The target is the translation repressor RelE from Candidatus Termititenax persephonae.

Target sequence: MPKSKPDTELLVQAQEDIRKIVNYLSEQSTLAADNFIQKVWHALDQLALFPESAPVSKNVRLSGEKYRTLVLVYNYLLFYKIHKQTVIVYRILNGKRNYGEFV

Starting antibody Fv, numbered sequentially along each chain: VH: EVQLVQSGAEVKKPGESLKISCKGSGYKSNKDATGWVRQMPGKGLEWMGIIIIFIGFIRYSPSFQGQVTISADKSISTAYLQWSSLKASDTAMYYCARRAIGSYDELFWGQGTLVTVSS VL: DIQMTQSPSSLSASVGDRVTITCRASQSIGNELNWYQQKPGKAPKLLIYAASYLASGVPSRFSGSGSGTDFTLTISSLQPEDFATYYCQQEEKYPFTFGQGTKVEVK

Here is the predicted structure of the unmutated complex.
Amino acid sequence: MPKSKPDTELLVQAQEDIRKIVNYLSEQSTLAADNFIQKVWHALDQLALFPESAPVSKNVRLSGEKYRTLVLVYNYLLFYKIHKQTVIVYRILNGKRNYGEFV
Amino acid sequence: EVQLVQSGAEVKKPGESLKISCKGSGYKSNKDATGWVRQMPGKGLEWMGIIIIFIGFIRYSPSFQGQVTISADKSISTAYLQWSSLKASDTAMYYCARRAIGSYDELFWGQGTLVTVSS
Amino acid sequence: DIQMTQSPSSLSASVGDRVTITCRASQSIGNELNWYQQKPGKAPKLLIYAASYLASGVPSRFSGSGSGTDFTLTISSLQPEDFATYYCQQEEKYPFTFGQGTKVEVK
């Protein structure tokens, strides 16, 4: 009888990241913004079921801090950690940036 | 304990405006999405649209785009569904449902608001 | 829009019967499929999420299976309280469409 399963939380900065990305994509295409939001929702739903499904970051500093990186859509990456049984999303950033400076 | 409480039943005439509410309490998540669902008498469930308050995102089903307005007041944890001019065909039960993304155990439904539109 | 087609539209069953309801999506939805139970005058109740996960407090006689486009809700041994209407809903892509419903009636 599983009583506890991983929960997900979005830090304030991750919430802001989502808002900014949605605004940016909406200027490009309504369909792109919709797709991004849906992919974030699917990713968080998947992480709620399988918190270890994405690899530890290949970035040396982020790996040392136990960040995991999940690939989204449009080159965006979701950075998270697992604390006890909670997935905590820290940032969502474009993978073509030098994101190590911003996580 | 999470609860969604909807405003009371409404009896209206065609052409009148209406705004119904769905107020949440007891939430521990800041990433909730609130959806609206119509059920016409004797019919199935129809998804009308969704609002994600923390990013200000609203999306309508094409069948309801331009027919209703979805809005929210984050300060009182309330979502709204609004008509500017009701039609007899708007007679239905209207449900709100709220879910935290990434937390399926936080899916809750309001009790429904019956809207009756007749001359 | 992703159309969700349930089969059958209605069925008659007796207490103790095994009941199977299917739901077909017009395009792949992965596992983003919920099942709901609704009794007259009541709000829907979540039974199954993510195609196969049992919602809290739902009896183990309910199970869900499938992925992609074809999904099944099974009630292994129908109980008197299970006579209701059942809906599937996809949450893969806006709008989050419902199936048309399956009414399970006493035989």

All structures and binding effects described here are computer predictions, not laboratory measurements.

## Round 1: Heavy G102T

Problem: Heavy G102, in CDR-H3, hydrogen-bonds through its backbone to D45 on a target helix. What does G102T do?

Solution: Predicted affinity decreases sharply, and the starting design remains the parent sequence. The model cannot place the variant reliably. Glycine fits tight spaces and allows unusual backbone angles, so a branched threonine may crowd the target or distort the loop.

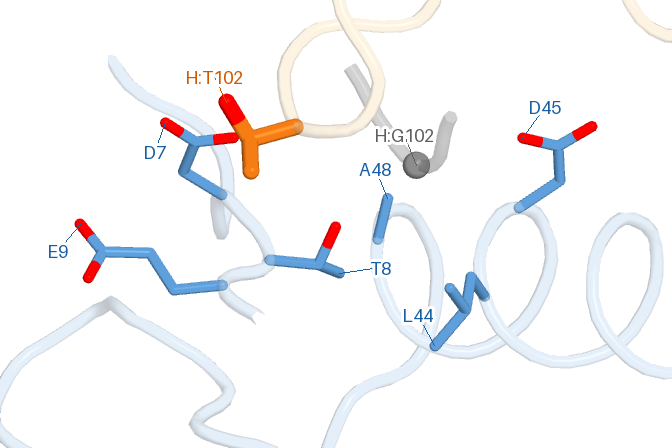
Heavy G102T overlaid on the parent pose near target T8, L44 and D45, with the old side chain gray, the new one orange and target residues blue. Only one of the repeated predictions is pictured each time, with dashes for its possible hydrogen bonds; the discussion ignores those that don't recur across predictions.

## Round 2: Heavy F54L/Y104H

Problem: Heavy F54, in CDR-H2, rests against target L10 and Q15, while heavy Y104, in CDR-H3, packs and hydrogen-bonds with target D45. How does F54L/Y104H fare?

Solution: The pair decreases predicted affinity and is dropped. H104 keeps the tyrosine's contacts, but L54 only grazes target Q15 and R19. Hydrogen bonds from heavy G102, heavy S103 and light E91 also disappear. Losing the phenyl ring is a plausible cause, though either mutation could contribute.

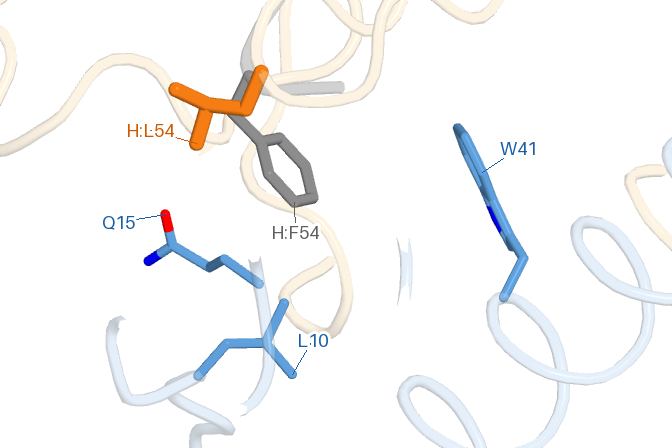
Heavy F54L with target L10, Q15 and W41.

## Round 3: Heavy S103N

Problem: Heavy S103, in CDR-H3, hydrogen-bonds to D7 in a target loop. What happens with the longer amide of S103N?

Solution: Predicted affinity is about the same, so serine stays. N103 bonds to target D7 and T8, light Y49 meets target K5, and heavy E106 no longer sits near the like-charged target D7. These favorable-looking contacts do not explain the flat result.

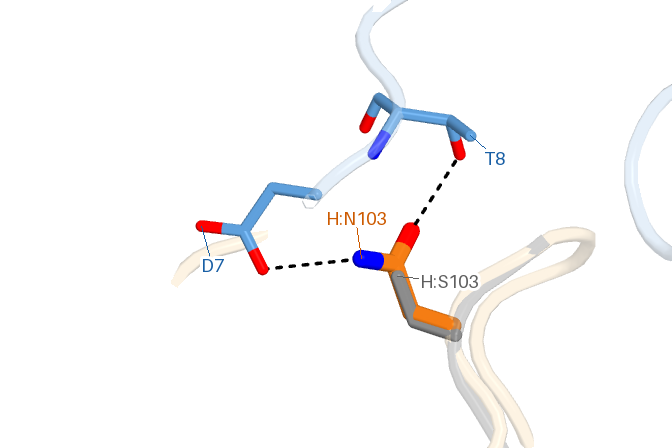
Heavy S103N with target D7 and T8.

## Round 4: Heavy I52V/I55N

Problem: In CDR-H2, heavy I52 touches target W41, and heavy I55 lies against the helical target residues I18, R19 and I37. What follows from I52V/I55N?

Solution: A large decrease in predicted affinity leaves the parent sequence in place. No dependable pose emerges. Valine shortens one hydrophobic contact and asparagine puts a polar group on a largely greasy patch, so both are suspects.

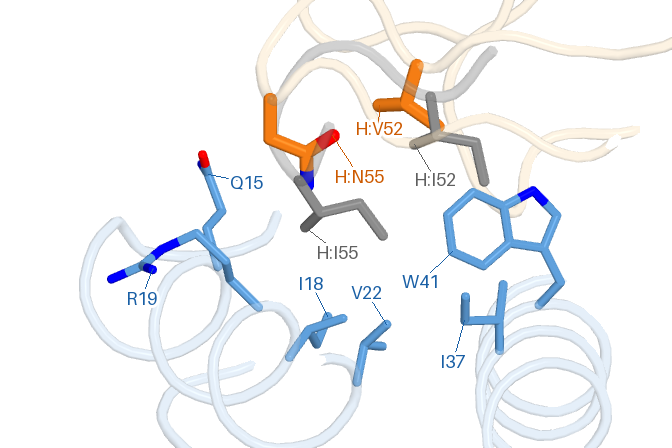
Heavy I52V/I55N overlaid on the parent pose near target I18, R19, I37 and W41.

## Round 5: Heavy G102F

Problem: Heavy G102 has only its backbone bond to target D45. How does the aromatic ring of G102F affect binding?

Solution: Predicted affinity decreases steeply, with no trustworthy pose, and glycine is retained. A small polar side chain and a large hydrophobic one now give the same result, suggesting that the position needs glycine's size or flexibility.

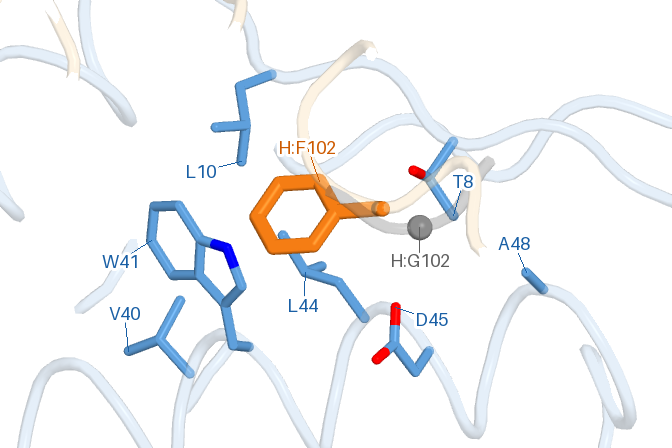
Heavy G102F overlaid on the parent pose near target L10, W41, L44 and D45.

## Round 6: Heavy N30E/R99L

Problem: Heavy N30, in CDR-H1, brushes target L10 and Q15, and heavy R99, in CDR-H3, forms a salt bridge with target D45. What is the effect of N30E/R99L?

Solution: Predicted affinity decreases, and neither mutation is kept. E30 remains peripheral, while L99 trades the salt bridge for packing on target W41. Heavy G102, heavy S103 and light E92 each lose a hydrogen bond. R99 may help hold CDR-H3 against the acidic D45, although its role is not isolated here.

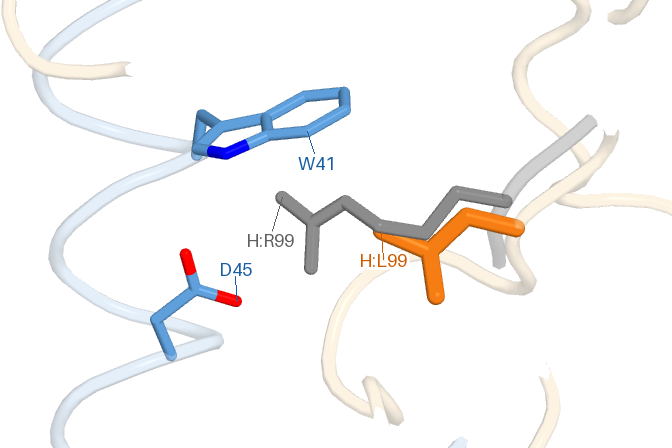
Heavy R99L with target W41 and D45.

## Round 7: Heavy G102F and light E92P

Problem: Heavy G102 bonds to target D45, while light E92, in CDR-L3, packs against target H42 and bonds to it through backbone and side chain. What if G102F comes with E92P?

Solution: The parent sequence stands, as predicted affinity decreases greatly and the pose is again uncertain. Proline cannot reproduce glutamate's side-chain hydrogen bond, but G102F alone is just as disruptive, so this says little about light position 92.

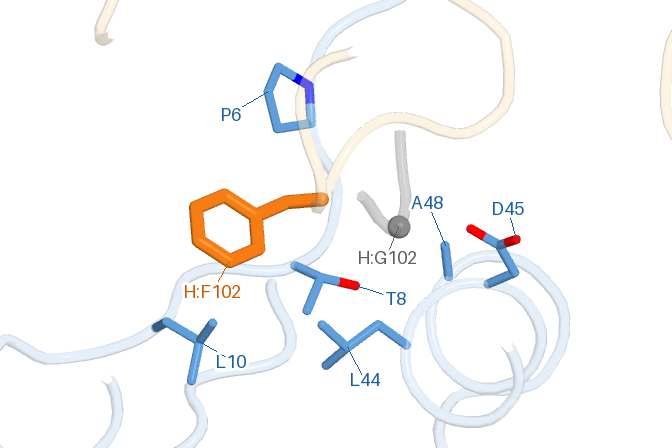
Heavy G102F with target T8, L10, L44 and D45.

## Round 8: Light K93R

Problem: Light K93, in CDR-L3, leans on Q38 of a target helix. Does K93R make a difference?

Solution: Predicted affinity is essentially unchanged, and lysine stays. R93 makes the same contact, probably because both long, positive side chains can lie against the glutamine.

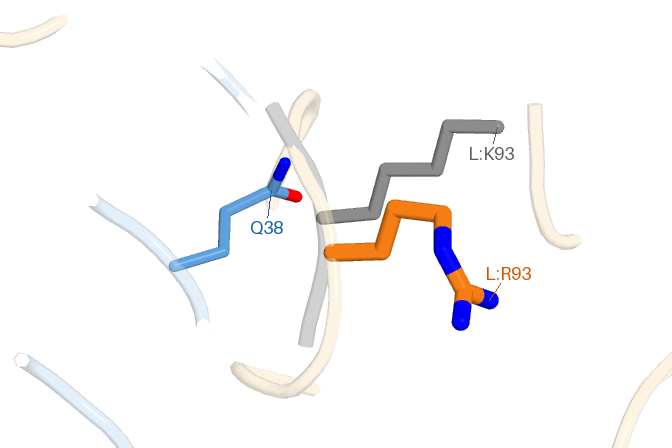
Light K93R with target Q38.

## Round 9: Heavy K31R and light Y94N

Problem: Heavy K31, in CDR-H1, packs on target strand residues T8 and L10 and bonds to the T8 backbone. Light Y94, in CDR-L3, covers target D34, I37 and Q38, with a backbone bond to Q38. How do K31R and Y94N fare together?

Solution: Predicted affinity holds roughly steady, and the pair is not adopted. R31 gives up packing but adds a bond to T8, while N94 scarcely reaches Q38. Target H42 gains a bond from light E32 and loses those from the light E91 and E92 backbones. Gains may offset losses, or the tyrosine may contribute less than its contacts suggest.

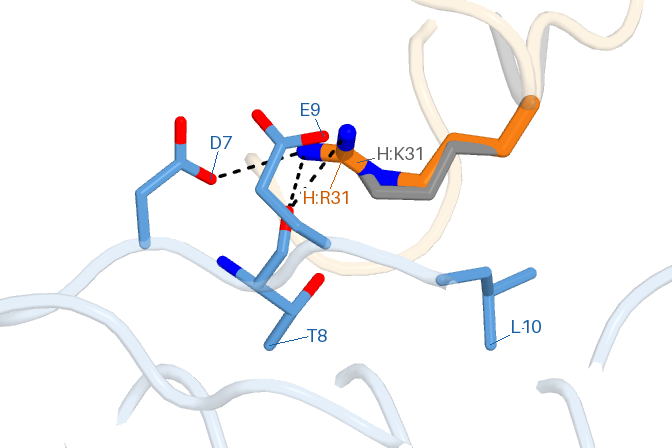
Heavy K31R with target D7, T8, E9 and L10.

## Round 10: Heavy S29G and light Y94W

Problem: Heavy S29, in CDR-H1, has no lasting target contact, and light Y94 lies across target D34, I37 and Q38. What do S29G and Y94W do?

Solution: Predicted affinity increases, and this variant becomes the parent sequence. W94 keeps the I37 and Q38 contacts and reaches target W41 in place of D34. Heavy G102 gains a backbone-to-backbone bond with target T8, while light E91 loses its bond to target H42. The larger ring may cover the hydrophobic helix face better, but G29, still out of contact, could help through loop shape.

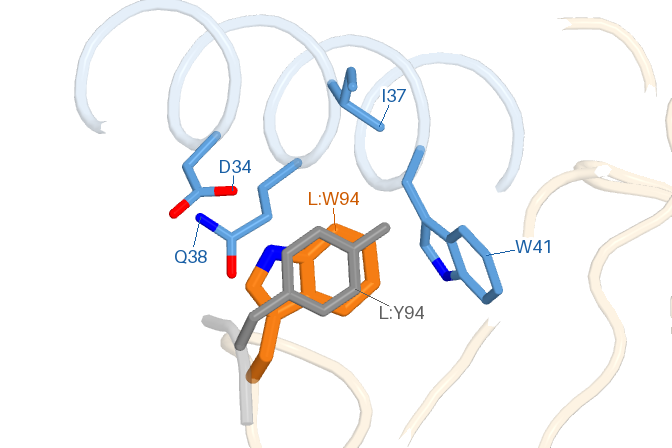
Light Y94W with target D34, I37, Q38 and W41.

## Round 11: Heavy F54R

Problem: Heavy F54 now sits against target L10, Q15 and I18, with a backbone bond to target R19. What does F54R bring?

Solution: It brings a large decrease in predicted affinity and is discarded. R54 makes only a glancing contact with Q15. A positive charge likely suits neither the hydrophobic patch nor the nearby R19. Together with the leucine variant, this points to a preference for the aromatic ring.

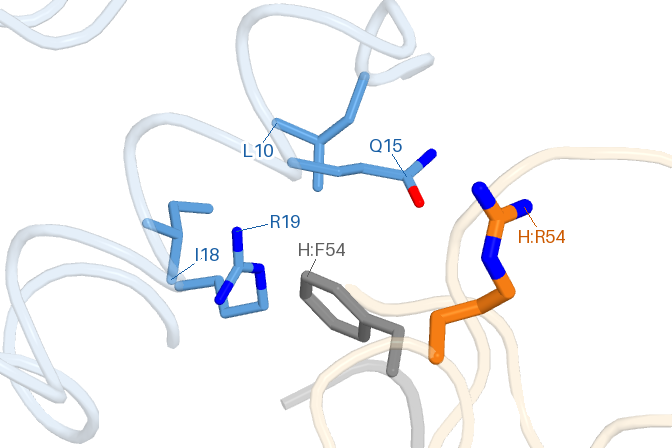
Heavy F54R with target L10, Q15, I18 and R19.

## Round 12: Heavy I101M

Problem: Heavy I101, in CDR-H3, packs against target W41 and L44. How does the unbranched side chain of I101M compare?

Solution: Predicted affinity increases, and M101 joins the parent sequence. It keeps both contacts and adds a backbone hydrogen bond to target T8, while light E92 packs on target H42. Flexible methionine may fill the same hydrophobic site while letting the backbone settle against the target strand.

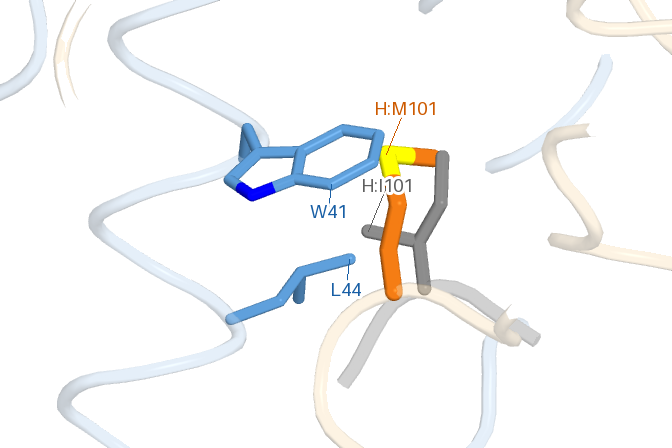
Heavy I101M with target W41 and L44.

## Round 13: Light Y53D/F96W

Problem: Light Y53, in CDR-L2, rests on target L49, and light F96, in CDR-L3, on target W41. What comes of Y53D/F96W?

Solution: With predicted affinity decreasing, both are set aside. D53 hardly touches L49, while W96 still meets W41. Light Y49 and E91 gain hydrogen bonds, but heavy I50, light E92 and light W94 lose packing. Aspartate is a poor partner for leucine, and the bulkier tryptophan may displace its neighbors; either could be responsible.

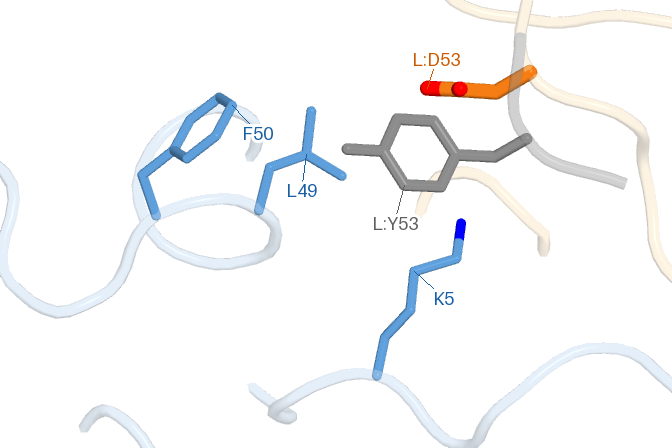
Light Y53D with target K5, L49 and F50.

## Round 14: Heavy I50T

Problem: Heavy I50, in CDR-H2, also contacts target W41. What happens with I50T?

Solution: Predicted affinity decreases, so isoleucine stays. T50 has no stable contact with the target. The shorter, more polar side chain probably leaves a gap beside the tryptophan ring.

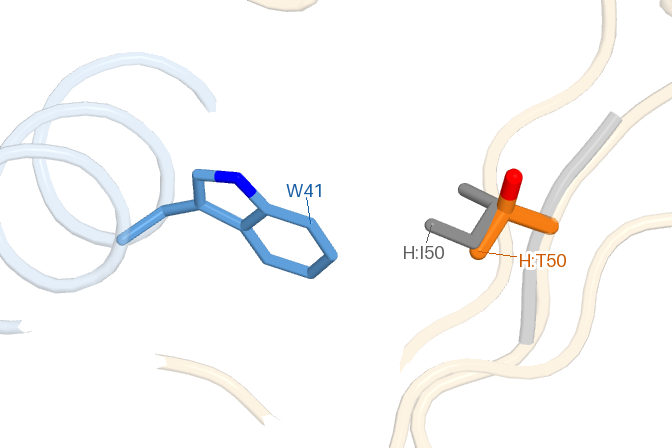
Heavy I50T with target W41.

## Round 15: Light K93Q

Problem: In the current parent sequence, light K93 only skims target Q38. Does removing its charge with K93Q matter?

Solution: There is no appreciable change in predicted affinity, and the mutation is not carried forward. Q93 skims Q38 too. With lysine, arginine and glutamine behaving alike, the charge here appears unimportant.

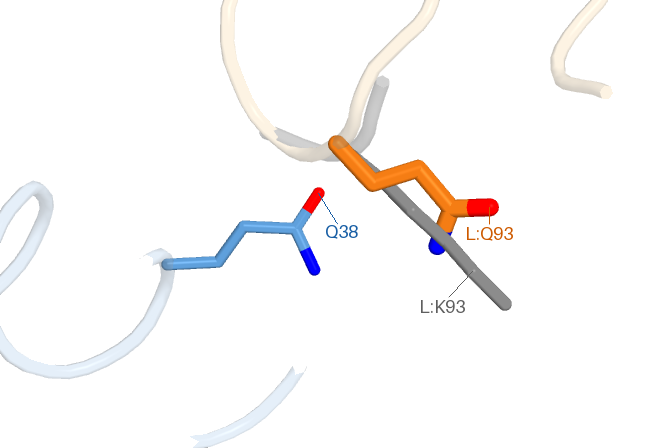
Light K93Q with target Q38.

## Round 16: Heavy A33V and light E92Q

Problem: Heavy A33, in CDR-H1, touches target W41, and light E92 packs and hydrogen-bonds with target H42. How do A33V and E92Q fare?

Solution: Predicted affinity decreases, and the parent sequence is kept. V33 still touches W41, but Q92 makes only faint contact with target Q38 and H42. Light E32 gains a bond to H42, while heavy I50, heavy F54 and light W94 lose some packing. Valine may crowd the W41 site, or histidine may prefer an acidic partner; this round cannot separate the two.

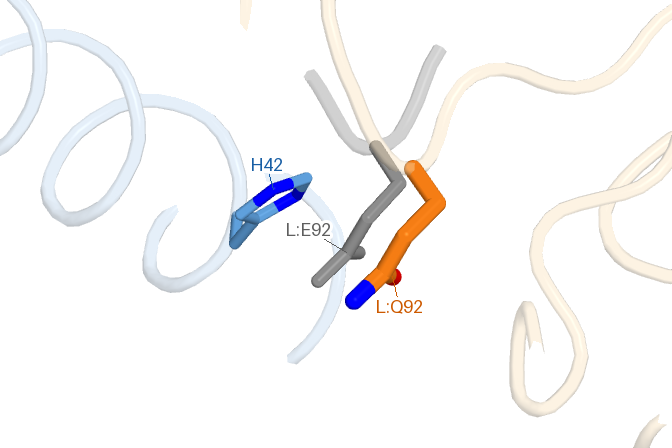
Light E92Q with target H42.

## What the predictions favor

The best design carries heavy S29G/I101M and light Y94W. Its predicted affinity is far higher than the starting design's, and the modelled interface is moderately confident.

Final sequence: VH: EVQLVQSGAEVKKPGESLKISCKGSGYKGNKDATGWVRQMPGKGLEWMGIIIIFIGFIRYSPSFQGQVTISADKSISTAYLQWSSLKASDTAMYYCARRAMGSYDELFWGQGTLVTVSS VL: DIQMTQSPSSLSASVGDRVTITCRASQSIGNELNWYQQKPGKAPKLLIYAASYLASGVPSRFSGSGSGTDFTLTISSLQPEDFATYYCQQEEKWPFTFGQGTKVEVK

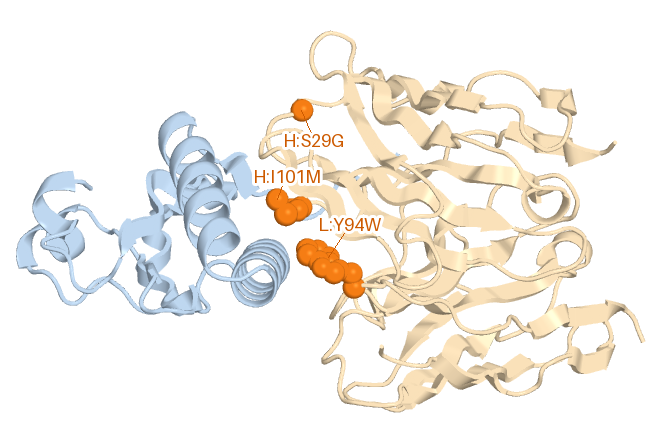
The final complex, with the target pale blue, the binder pale orange and the side chains that differ from the start as orange spheres.

The predictions favor close hydrophobic packing around target W41, with isoleucine at heavy 50 and methionine at heavy 101 each supported by a single mutation. Heavy A33 and light F96 complete this site. Light W94 covers neighboring target I37 and Q38, though its benefit is not separated from heavy G29. The target patch around L10, Q15 and I18 favors phenylalanine at heavy 54, with the hydrophobic heavy I55 alongside.

Target D45 is met by heavy R99, heavy Y104 and the backbone of heavy G102, where glycine appears essential. Paired mutations tentatively support keeping the R99 salt bridge, light E92 against target H42 and light Y53 against target L49. Light 93 and heavy 103 accept the polar replacements tried.

The changes to avoid are adding a side chain at heavy 102, putting a positive charge at heavy 54, and placing smaller, more polar residues against the target's hydrophobic surfaces.